The surface that this nanobody covers on its target, a putative pre-16S rRNA nuclease from Hahella chejuensis, spans strands, loops and helices, mixing charged side chains with hydrophobic ones. All structures and binding effects described here are computed, not measured.

Target sequence: MATVVGFDFGLKRFGAAVGQSVSMTASPLKEIPAQDGIPRWEAIEALLEEWKPALVIVGEPLNMDGSVSEMALRARKFARRLHGRYNLRVEMADERLTSSEAKSMVRERYGQRDFGRFAVDSIAAVFIVESWLEAHADNLDAFLHPPRKQGKSNDIID

Starting nanobody: QVQLVESGGGLVQPGGSLRLSCVASGFIFSSYSMNWFRQAPGKEREFVAGVSYGVDSTYYADSVKGRFTVSRDDAKNTVYLQMNSLKPEDTGVYYCKRTRNRRRGSLWGQGTQVTVSS

Structure prediction before any mutation:
Amino acid sequence: MATVVGFDFGLKRFGAAVGQSVSMTASPLKEIPAQDGIPRWEAIEALLEEWKPALVIVGEPLNMDGSVSEMALRARKFARRLHGRYNLRVEMADERLTSSEAKSMVRERYGQRDFGRFAVDSIAAVFIVESWLEAHADNLDAFLHPPRKQGKSNDIID
Amino acid sequence: QVQLVESGGGLVQPGGSLRLSCVASGFIFSSYSMNWFRQAPGKEREFVAGVSYGVDSTYYADSVKGRFTVSRDDAKNTVYLQMNSLKPEDTGVYYCKRTRNRRRGSLWGQGTQVTVSS
């Protein structure tokens, strides 16, 4: 059983969500303010201290052909800063959807769930978390350990 | 046209080593997490090791941690599995998997046989 936090990266604000590995469901959290893609780090830290996630997921908007967009590069930078600041395992989630498509899909999939006053961006973060959990259901336990760098040699790491 | 092709399997004695390769084609390899799974006769397919895209991260099943190393070479569209200190319980067909995402379902290779036996 592990707590997972997800972010929907943005220039002016990040959507946020918290989920549980056992139930495979997530709930929206308060958005994180940002300026040009740089979040209010004290808000990030408060969220992480409250939930103490084992895993953080960051949505990245790849180009529709799967190539890395400018916004995806910025999302990856945020993910690396999360790892560097807090020593957390951080994984990217593919969200190759336009903002319009993402909002439409969230409404269709989650329109029957009452998320109250949470912003669309945090509902998108719910989708990011739940989709990632579904895609990794068969190996989720492997992510409960601290991240390791990709190996550059044939030797066993550890 | 979209495919994963594993190679490098074989027969090896306990304590030996093998290096598996999985060559991908027909999609943008660098945008997918890649996994290795294995299946012994009469058992369910189980996760072995994987490597993320976009971040420098690897992850392992407990049964192989410390003995196996997964890596990727995006320039060659290839994921590798270095297997050391092999045990008879490592015997099985090893499959390469492209992890599913919102746009594409999971993709599996055809597998390569690994047999650890004296």
């Amino acid at each position: 059983m592990a707590t997972v936090v997800g972010f929907d990266f943005g220039l002016k604000r990040f959507g946020a969500a918290v989920g549980q590995s056992v139930s495979m469901t997530a709930s929206p959290l308060k958005e994180i303010p940002a300026q040009d893609g740089i979040p209010r780090w004290e808000a990030i830290e408060a969220l992480l201290e409250e939930w103490k996630p084992a895993l953080v997921i960051v949505g990245e908007p790849l180009n529709m052909d799967g190539s890395v967009s400018e916004m995806a590069l910025r999302a990856r930078k945020f993910a690396r800063r999360l790892h560097g600041r807090y020593n957390l395992r951080v994984e990217m989630a593919d969200e190759r959807l336009t903002s319009s498509e993402a909002k439409s899909m969230v409404r269709e999939r989650y329109g029957q769930r009452d998320f109250g006053r949470f912003a669309v961006d945090s509902i998108a973060a719910v989708f990011i978390v739940e989709s990632w959990l579904e895609a990794h259901a068969d190996n989720l336990d492997a992510f409960l350990h601290p991240p390791r760098k990709q190996g550059k040699s044939n030797d066993i790491i550890d | 046209q979209v495919q994963l092709v594993e190679s490098g399997g074989g027969l090896v004695q306990p304590g030996g080593s093998l290096r598996l390769s999985c060559v991908a084609s027909g999609f943008i390899f660098s945008s997918y997490s890649m996994n290795w799974f294995r299946q012994a006769p009469g058992k369910e397919r189980e996760f072995v090791a994987g490597v993320s895209y976009g971040v420098d991260s690897t992850y392992y099943a407990d049964s192989v941690k410390g003995r196996f190393t997964v890596s990727r070479d995006d320039a060659k569209n290839t994921v590798y599995l270095q297997m050391n200190s092999l045990k008879p319980e490592d015997t099985g067909v090893y499959y390469c998997k492209r992890t599913r995402n919102r746009r594409r379902g999971s993709l599996w290779g055809q597998g390569t046989q690994v047999t650890v036996s004296s």

Numbering runs sequentially along each chain, not by an antibody scheme. Every mutation is in the binder, and each mutant is compared with the template, the best design so far.

What happens with threonine in place of Ile28 in CDR1 and isoleucine in place of Arg102 in CDR3?

Prediction: The mutant is expected to be a stronger binder and becomes the template. Thr28 keeps the contact with target Gly66, gives up Ser67 and adds a hydrogen bond to the Asp65 backbone. Like the arginine, Ile102 lies against target Leu97 and Phe127, but it also reaches Asp94, Glu95 and Arg96. A hydrophobic side chain plausibly suits that leucine and phenylalanine better, though either mutation could supply the gain.

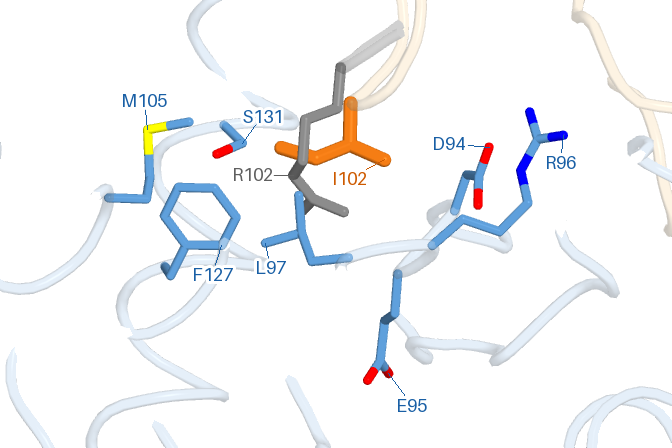
Isoleucine in place of Arg102 near target Leu97 and Phe127, with the old side chain gray, the new one orange and target residues blue. Each close-up shows one of several predicted models, with close polar atoms joined by dashes; the description keeps to bonds found in a majority of the models.

What does glycine in place of Asp56 do in CDR2?

Prediction: A weaker binder is expected, so the template stays. Neither residue holds a steady contact with the target. Elsewhere, binder Ser57 loses its hydrogen bond to target Arg89, and binder Asn101 no longer packs against target Asp94. Any effect is probably indirect.

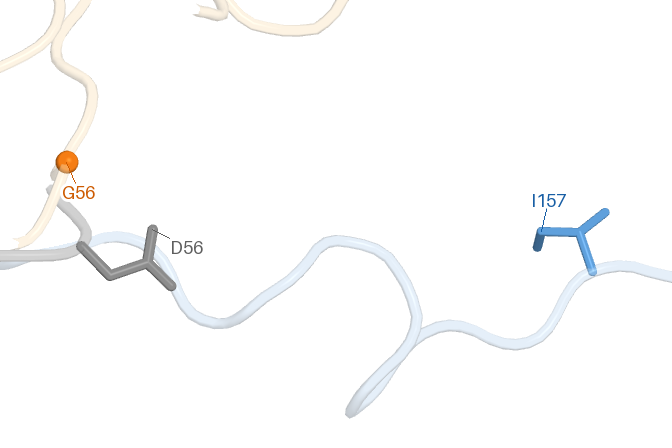
Glycine in place of Asp56, with target Ile157.

How does the binder fare with histidine in place of both Tyr53 in CDR2 and Asn101 in CDR3?

Prediction: It is expected to be a weaker binder. Tyr53 hydrogen-bonds to target Glu60 and the Asp94 backbone while resting on Glu60 and Met92. The shorter His53 keeps the Glu60 bond and the Met92 contact but loses the rest. His101 preserves the asparagine's contacts with target Asp94, so position 53 is the likelier cause, though the two mutations are not separated.

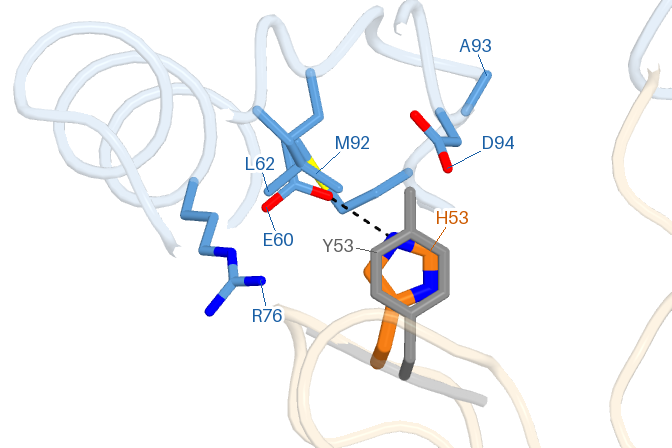
Histidine in place of Tyr53, near target Glu60, Met92 and Asp94.

What follows from arginine in place of Thr99 and valine in place of Asn101, both in CDR3?

Prediction: This mutant is expected to be a far weaker binder, and it cannot be placed reliably on the target. In the template, Thr99 sits against target His136, where arginine may be too bulky. Asn101 hydrogen-bonds to target Asp94, which a valine side chain cannot do.

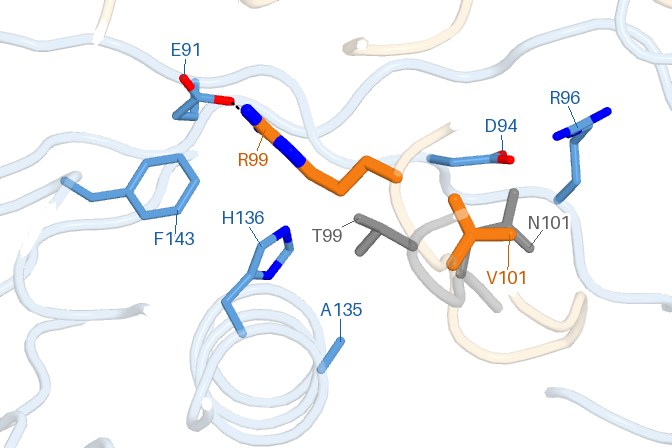
Arginine in place of Thr99 and valine in place of Asn101, near target His136 and Asp94.

What about proline in place of Tyr53, with leucine in place of Arg103 in CDR3?

Prediction: The pair is expected to make a far weaker binder, with no dependable pose. Proline lacks the tyrosine's hydroxyl and aromatic ring. Leucine cannot reproduce Arg103's salt bridge to target Glu101 or its hydrogen bond to the Arg96 backbone. Either loss could matter.

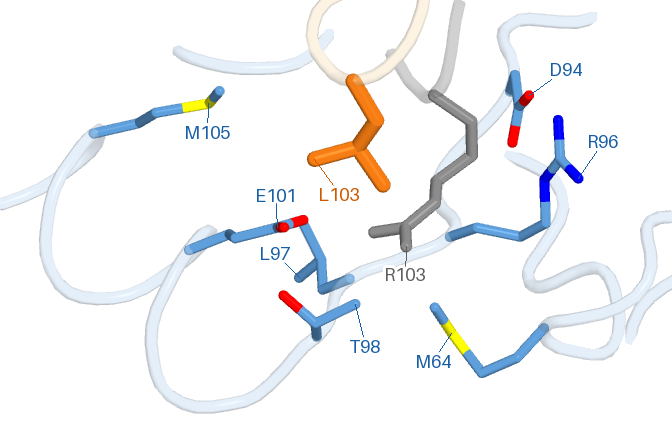
Leucine in place of Arg103, near target Arg96 and Glu101.

What is the effect of phenylalanine in place of Arg103 alone?

Prediction: The expected result is a weaker binder. The ring lies against target Met64, Asp94, Arg96 and Leu97, but the salt bridge and backbone hydrogen bond are gone, and binder Ile102 loses touch with target Asp94 and Arg96. Extra packing apparently does not repay the lost polar bonds.

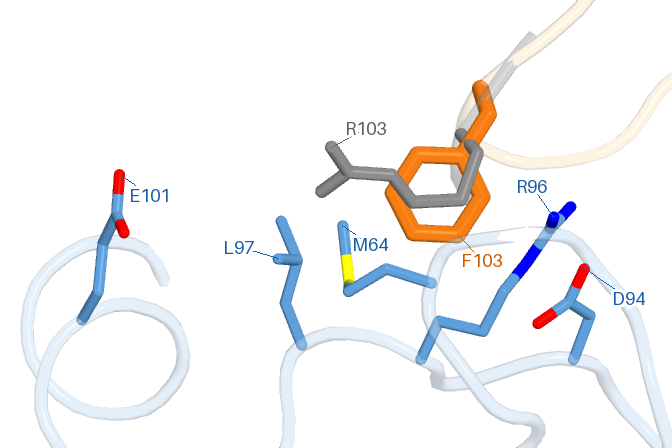
Phenylalanine in place of Arg103, among target Met64, Asp94, Arg96, Leu97 and Glu101.

What comes of proline in place of Tyr32 in CDR1 and methionine in place of Ser57 in CDR2?

Prediction: A far weaker binder is expected. Position 32 only grazes the target with either residue. Ser57 hydrogen-bonds to target Arg89 and Glu91, whereas Met57 rests on His83 instead. The binder shifts, and its Tyr53 parts from target Glu60. The lost hydroxyl or a proline-stiffened CDR1 could be responsible.

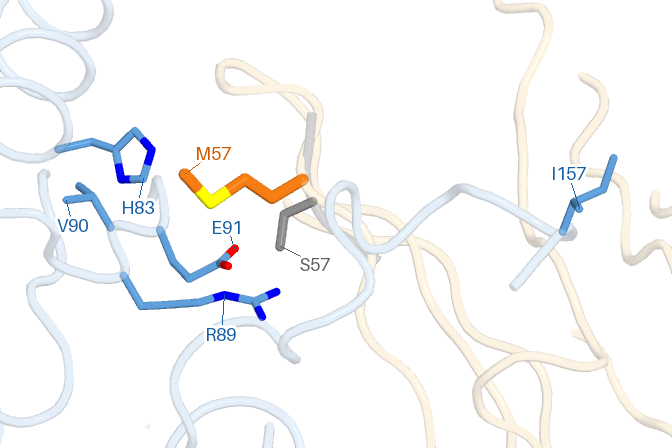
Methionine in place of Ser57, near target His83, Arg89 and Glu91.

How do isoleucine in place of Thr28 and tyrosine in place of Ser57 compare with the template?

Prediction: Together they are expected to give a weaker binder. Ile28 still touches target Gly66 but cannot bond to the Asp65 backbone. Tyr57 trades the hydrogen bonds to target Arg89 and Glu91 for packing on His83, Pro147 and Lys149. Its hydroxyl probably sits too far out to stand in for serine's.

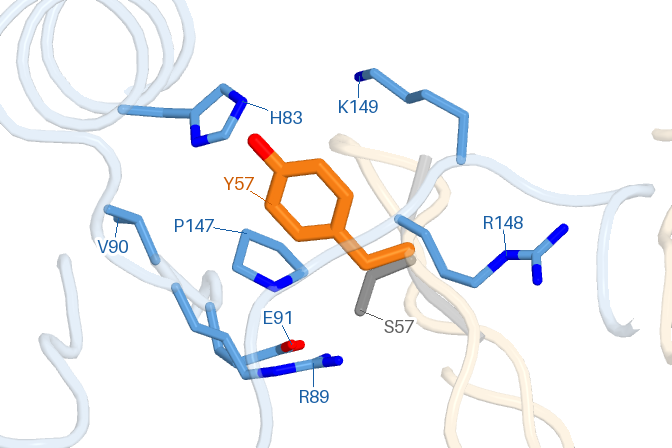
Tyrosine in place of Ser57, with target His83, Arg89, Glu91, Pro147 and Lys149.

What happens with threonine in place of Ser31 in CDR1 and leucine in place of Val55 in CDR2?

Prediction: This mutant is expected to be a stronger binder, and it is the new template. Thr31 adds target Leu62 to the existing Gly66 contact. Leu55 keeps target Met92 and extends to the helix residues Arg76 and Arg80, whose long side chains offer nonpolar surface. Each mutation adds one carbon and may fill spare room, apparently outweighing the loss of binder Ser57's bond to target Arg89.

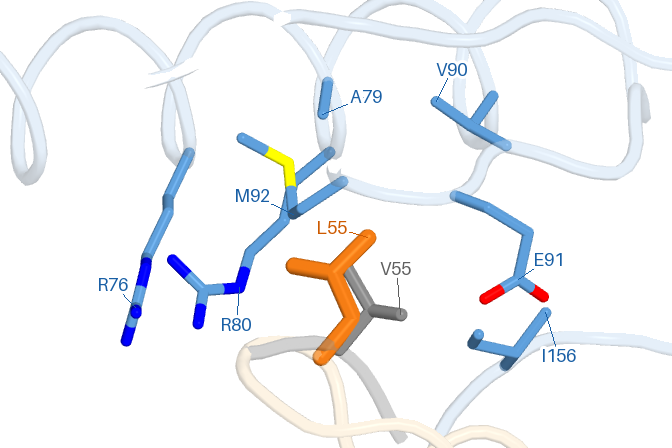
Leucine in place of Val55, near target Arg76, Arg80 and Met92.

What do arginine in place of Thr28 and aspartate in place of Asn101 do?

Prediction: They are expected to produce a far weaker binder. Thr28 only brushes target Asp65 in this template, while Arg28 bonds to its backbone and packs against it and Gly66. Asp101, however, replaces a hydrogen bond to target Asp94 with a close approach of two negative charges, and binder Thr99 loses target Ala135 and His136. Repulsion is the likelier explanation.

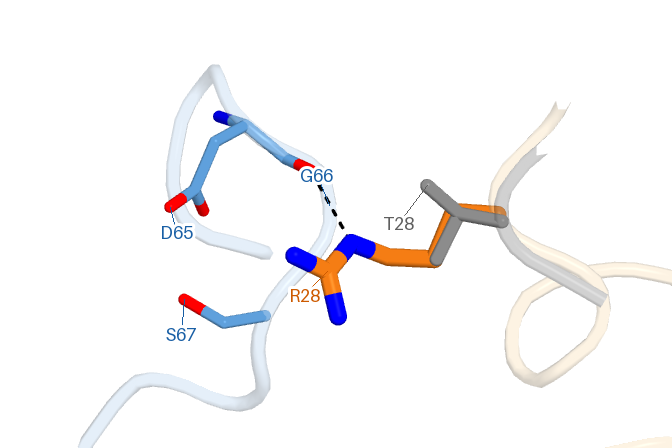
Arginine in place of Thr28, beside target Asp65, Gly66 and Ser67.

What is the effect of leucine in place of Tyr53 alone?

Prediction: This single mutation is expected to give a far weaker binder. The hydrogen bonds to target Glu60 and the Asp94 backbone disappear, and Leu53 merely skims Glu91 and Met92. The pose moves, and binder Ser57 and Thr58 lose their bonds to target Glu91 and Arg89. Tyrosine seems to anchor CDR2 in a way that hydrophobic bulk alone cannot.

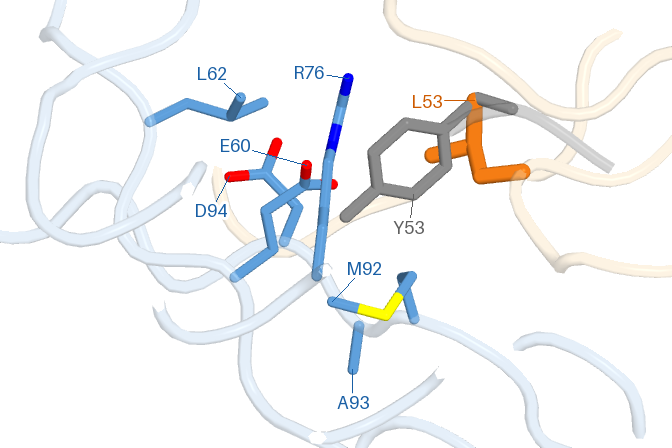
Leucine in place of Tyr53, near target Glu60, Met92 and Asp94.

How does serine in place of Tyr53 fare alongside phenylalanine in place of Arg103?

Prediction: The mutant is expected to be a far weaker binder. Ser53 has a hydroxyl but seemingly lacks the reach, and makes no lasting contact. Phe103 keeps only the packing on target Arg96. The drop exceeds that of Phe103 alone on the earlier template, suggesting that Ser53 adds to it.

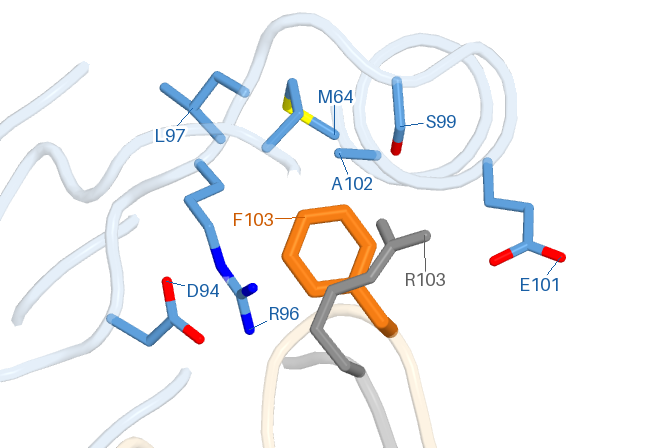
Phenylalanine in place of Arg103, near target Arg96 and Glu101.

What about aspartate in place of Asn101 and glycine in place of Arg103?

Prediction: A far weaker binder is the expected outcome. Asp101 loses the bond to target Asp94 and finds no steady partner. Gly103, with no side chain for a salt bridge, only grazes target Glu101, Ala102 and Met105. The binder shifts, perhaps because CDR3 loses two polar attachments at once.

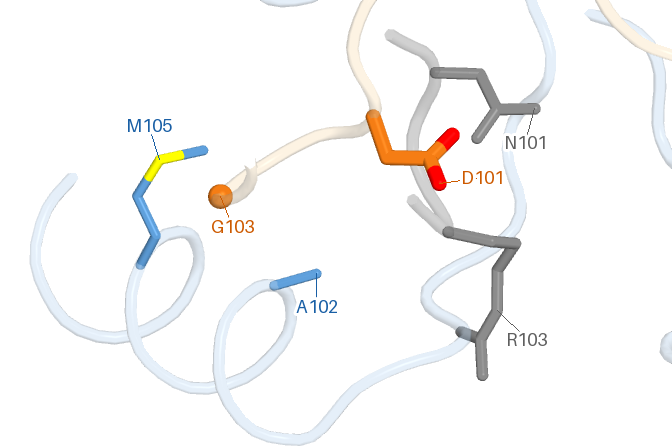
Glycine in place of Arg103 and aspartate in place of Asn101, with target Ala102 and Met105 and the template overlaid on the mutant's pose.

What follows from tyrosine in place of Asp56 and serine in place of Thr99?

Prediction: The mutant is expected to be a weaker binder. Position 56 has no steady target contact before or after. Thr99 packs against target Ala135 and His136, while serine, a methyl group smaller, just brushes His136. The pose shifts and binder Thr58 loses its backbone bond to target Arg89. The missing methyl may matter, but it is not tested alone.

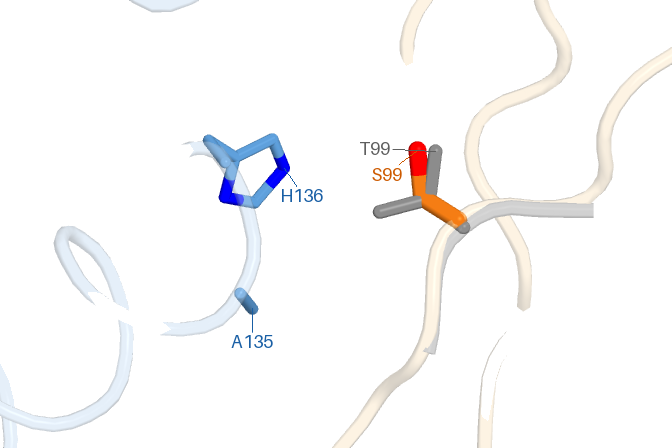
Serine in place of Thr99, beside target Ala135 and His136.

What comes of valine in place of Tyr53 and glutamate in place of Arg103?

Prediction: These mutations are expected to yield a far weaker binder. Val53 retains only a faint contact with target Met92. Glu103 carries the wrong charge to pair with target Glu101 and hydrogen-bonds to Thr98 and the Ser99 backbone instead. In the shifted pose, binder Asn101 also loses target Asp94, and the new bonds do not appear to compensate.

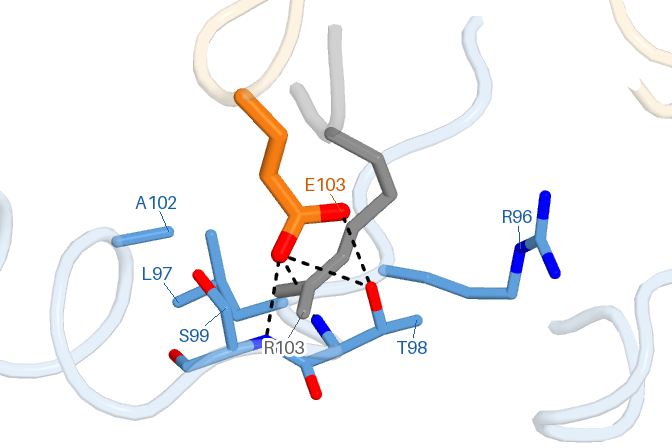
Glutamate in place of Arg103, near target Thr98 and Ser99, with the template overlaid on the mutant's pose.

What does glycine in place of Asp56 do on the template that carries Thr31 and Leu55?

Prediction: Here it is expected to give a stronger binder, and it is kept. Neither residue contacts the target steadily, so contacts do not explain the reversal from the earlier template. Glycine's flexibility might suit the neighbouring Leu55, but that is conjecture.

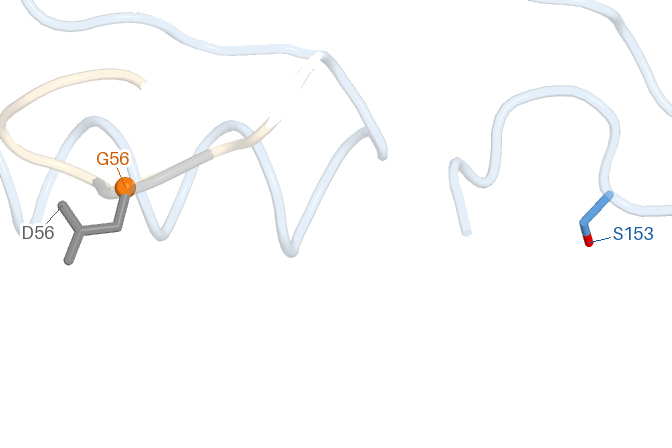
Glycine in place of Asp56, with target Ser153.

This last mutant is the best design overall, carrying Thr28, Thr31, Leu55, Gly56 and Ile102. It has a confidently modelled interface and is expected to be a far stronger binder than the starting nanobody.

Final nanobody: QVQLVESGGGLVQPGGSLRLSCVASGFTFSTYSMNWFRQAPGKEREFVAGVSYGLGSTYYADSVKGRFTVSRDDAKNTVYLQMNSLKPEDTGVYYCKRTRNIRRGSLWGQGTQVTVSS

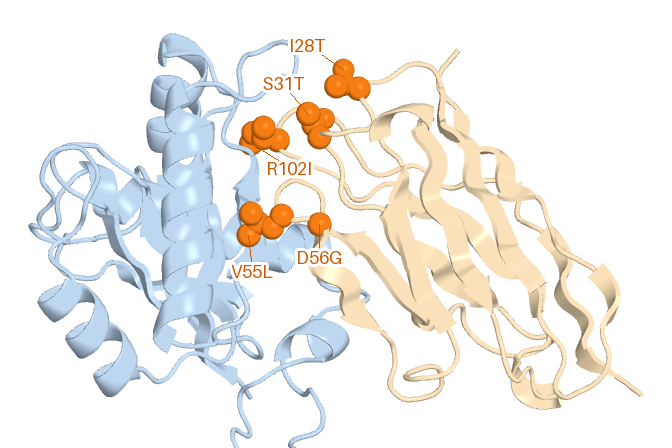
The final complex, with the target pale blue, the binder pale orange and the side chains that differ from the start as orange spheres.

The predictions favor a binder that meets this target's acidic residues with well-placed polar groups. Tyr53 has the clearest support, reaching target Glu60 and the Asp94 backbone while covering Met92. Arg103 supplies a positive charge for target Glu101. Neutral Asn101 bonds to target Asp94 and small Ser57 to target Glu91, although both are changed only alongside other positions. Binder Lys97 and Arg100, never varied, form salt bridges with target Asp138 and Glu134.

Around these bonds, the favored designs pack modestly sized side chains: Ile102 on target Leu97 and Phe127, Leu55 on Arg76, Arg80 and Met92, Thr31 on Leu62, and Thr99 on Ala135 and His136. The predictions argue against replacing binder Tyr53 or Arg103 and, less directly, against a negative charge at 101 or bulk at 57. Glycine at 56 is favored only in the template with Thr31 and Leu55.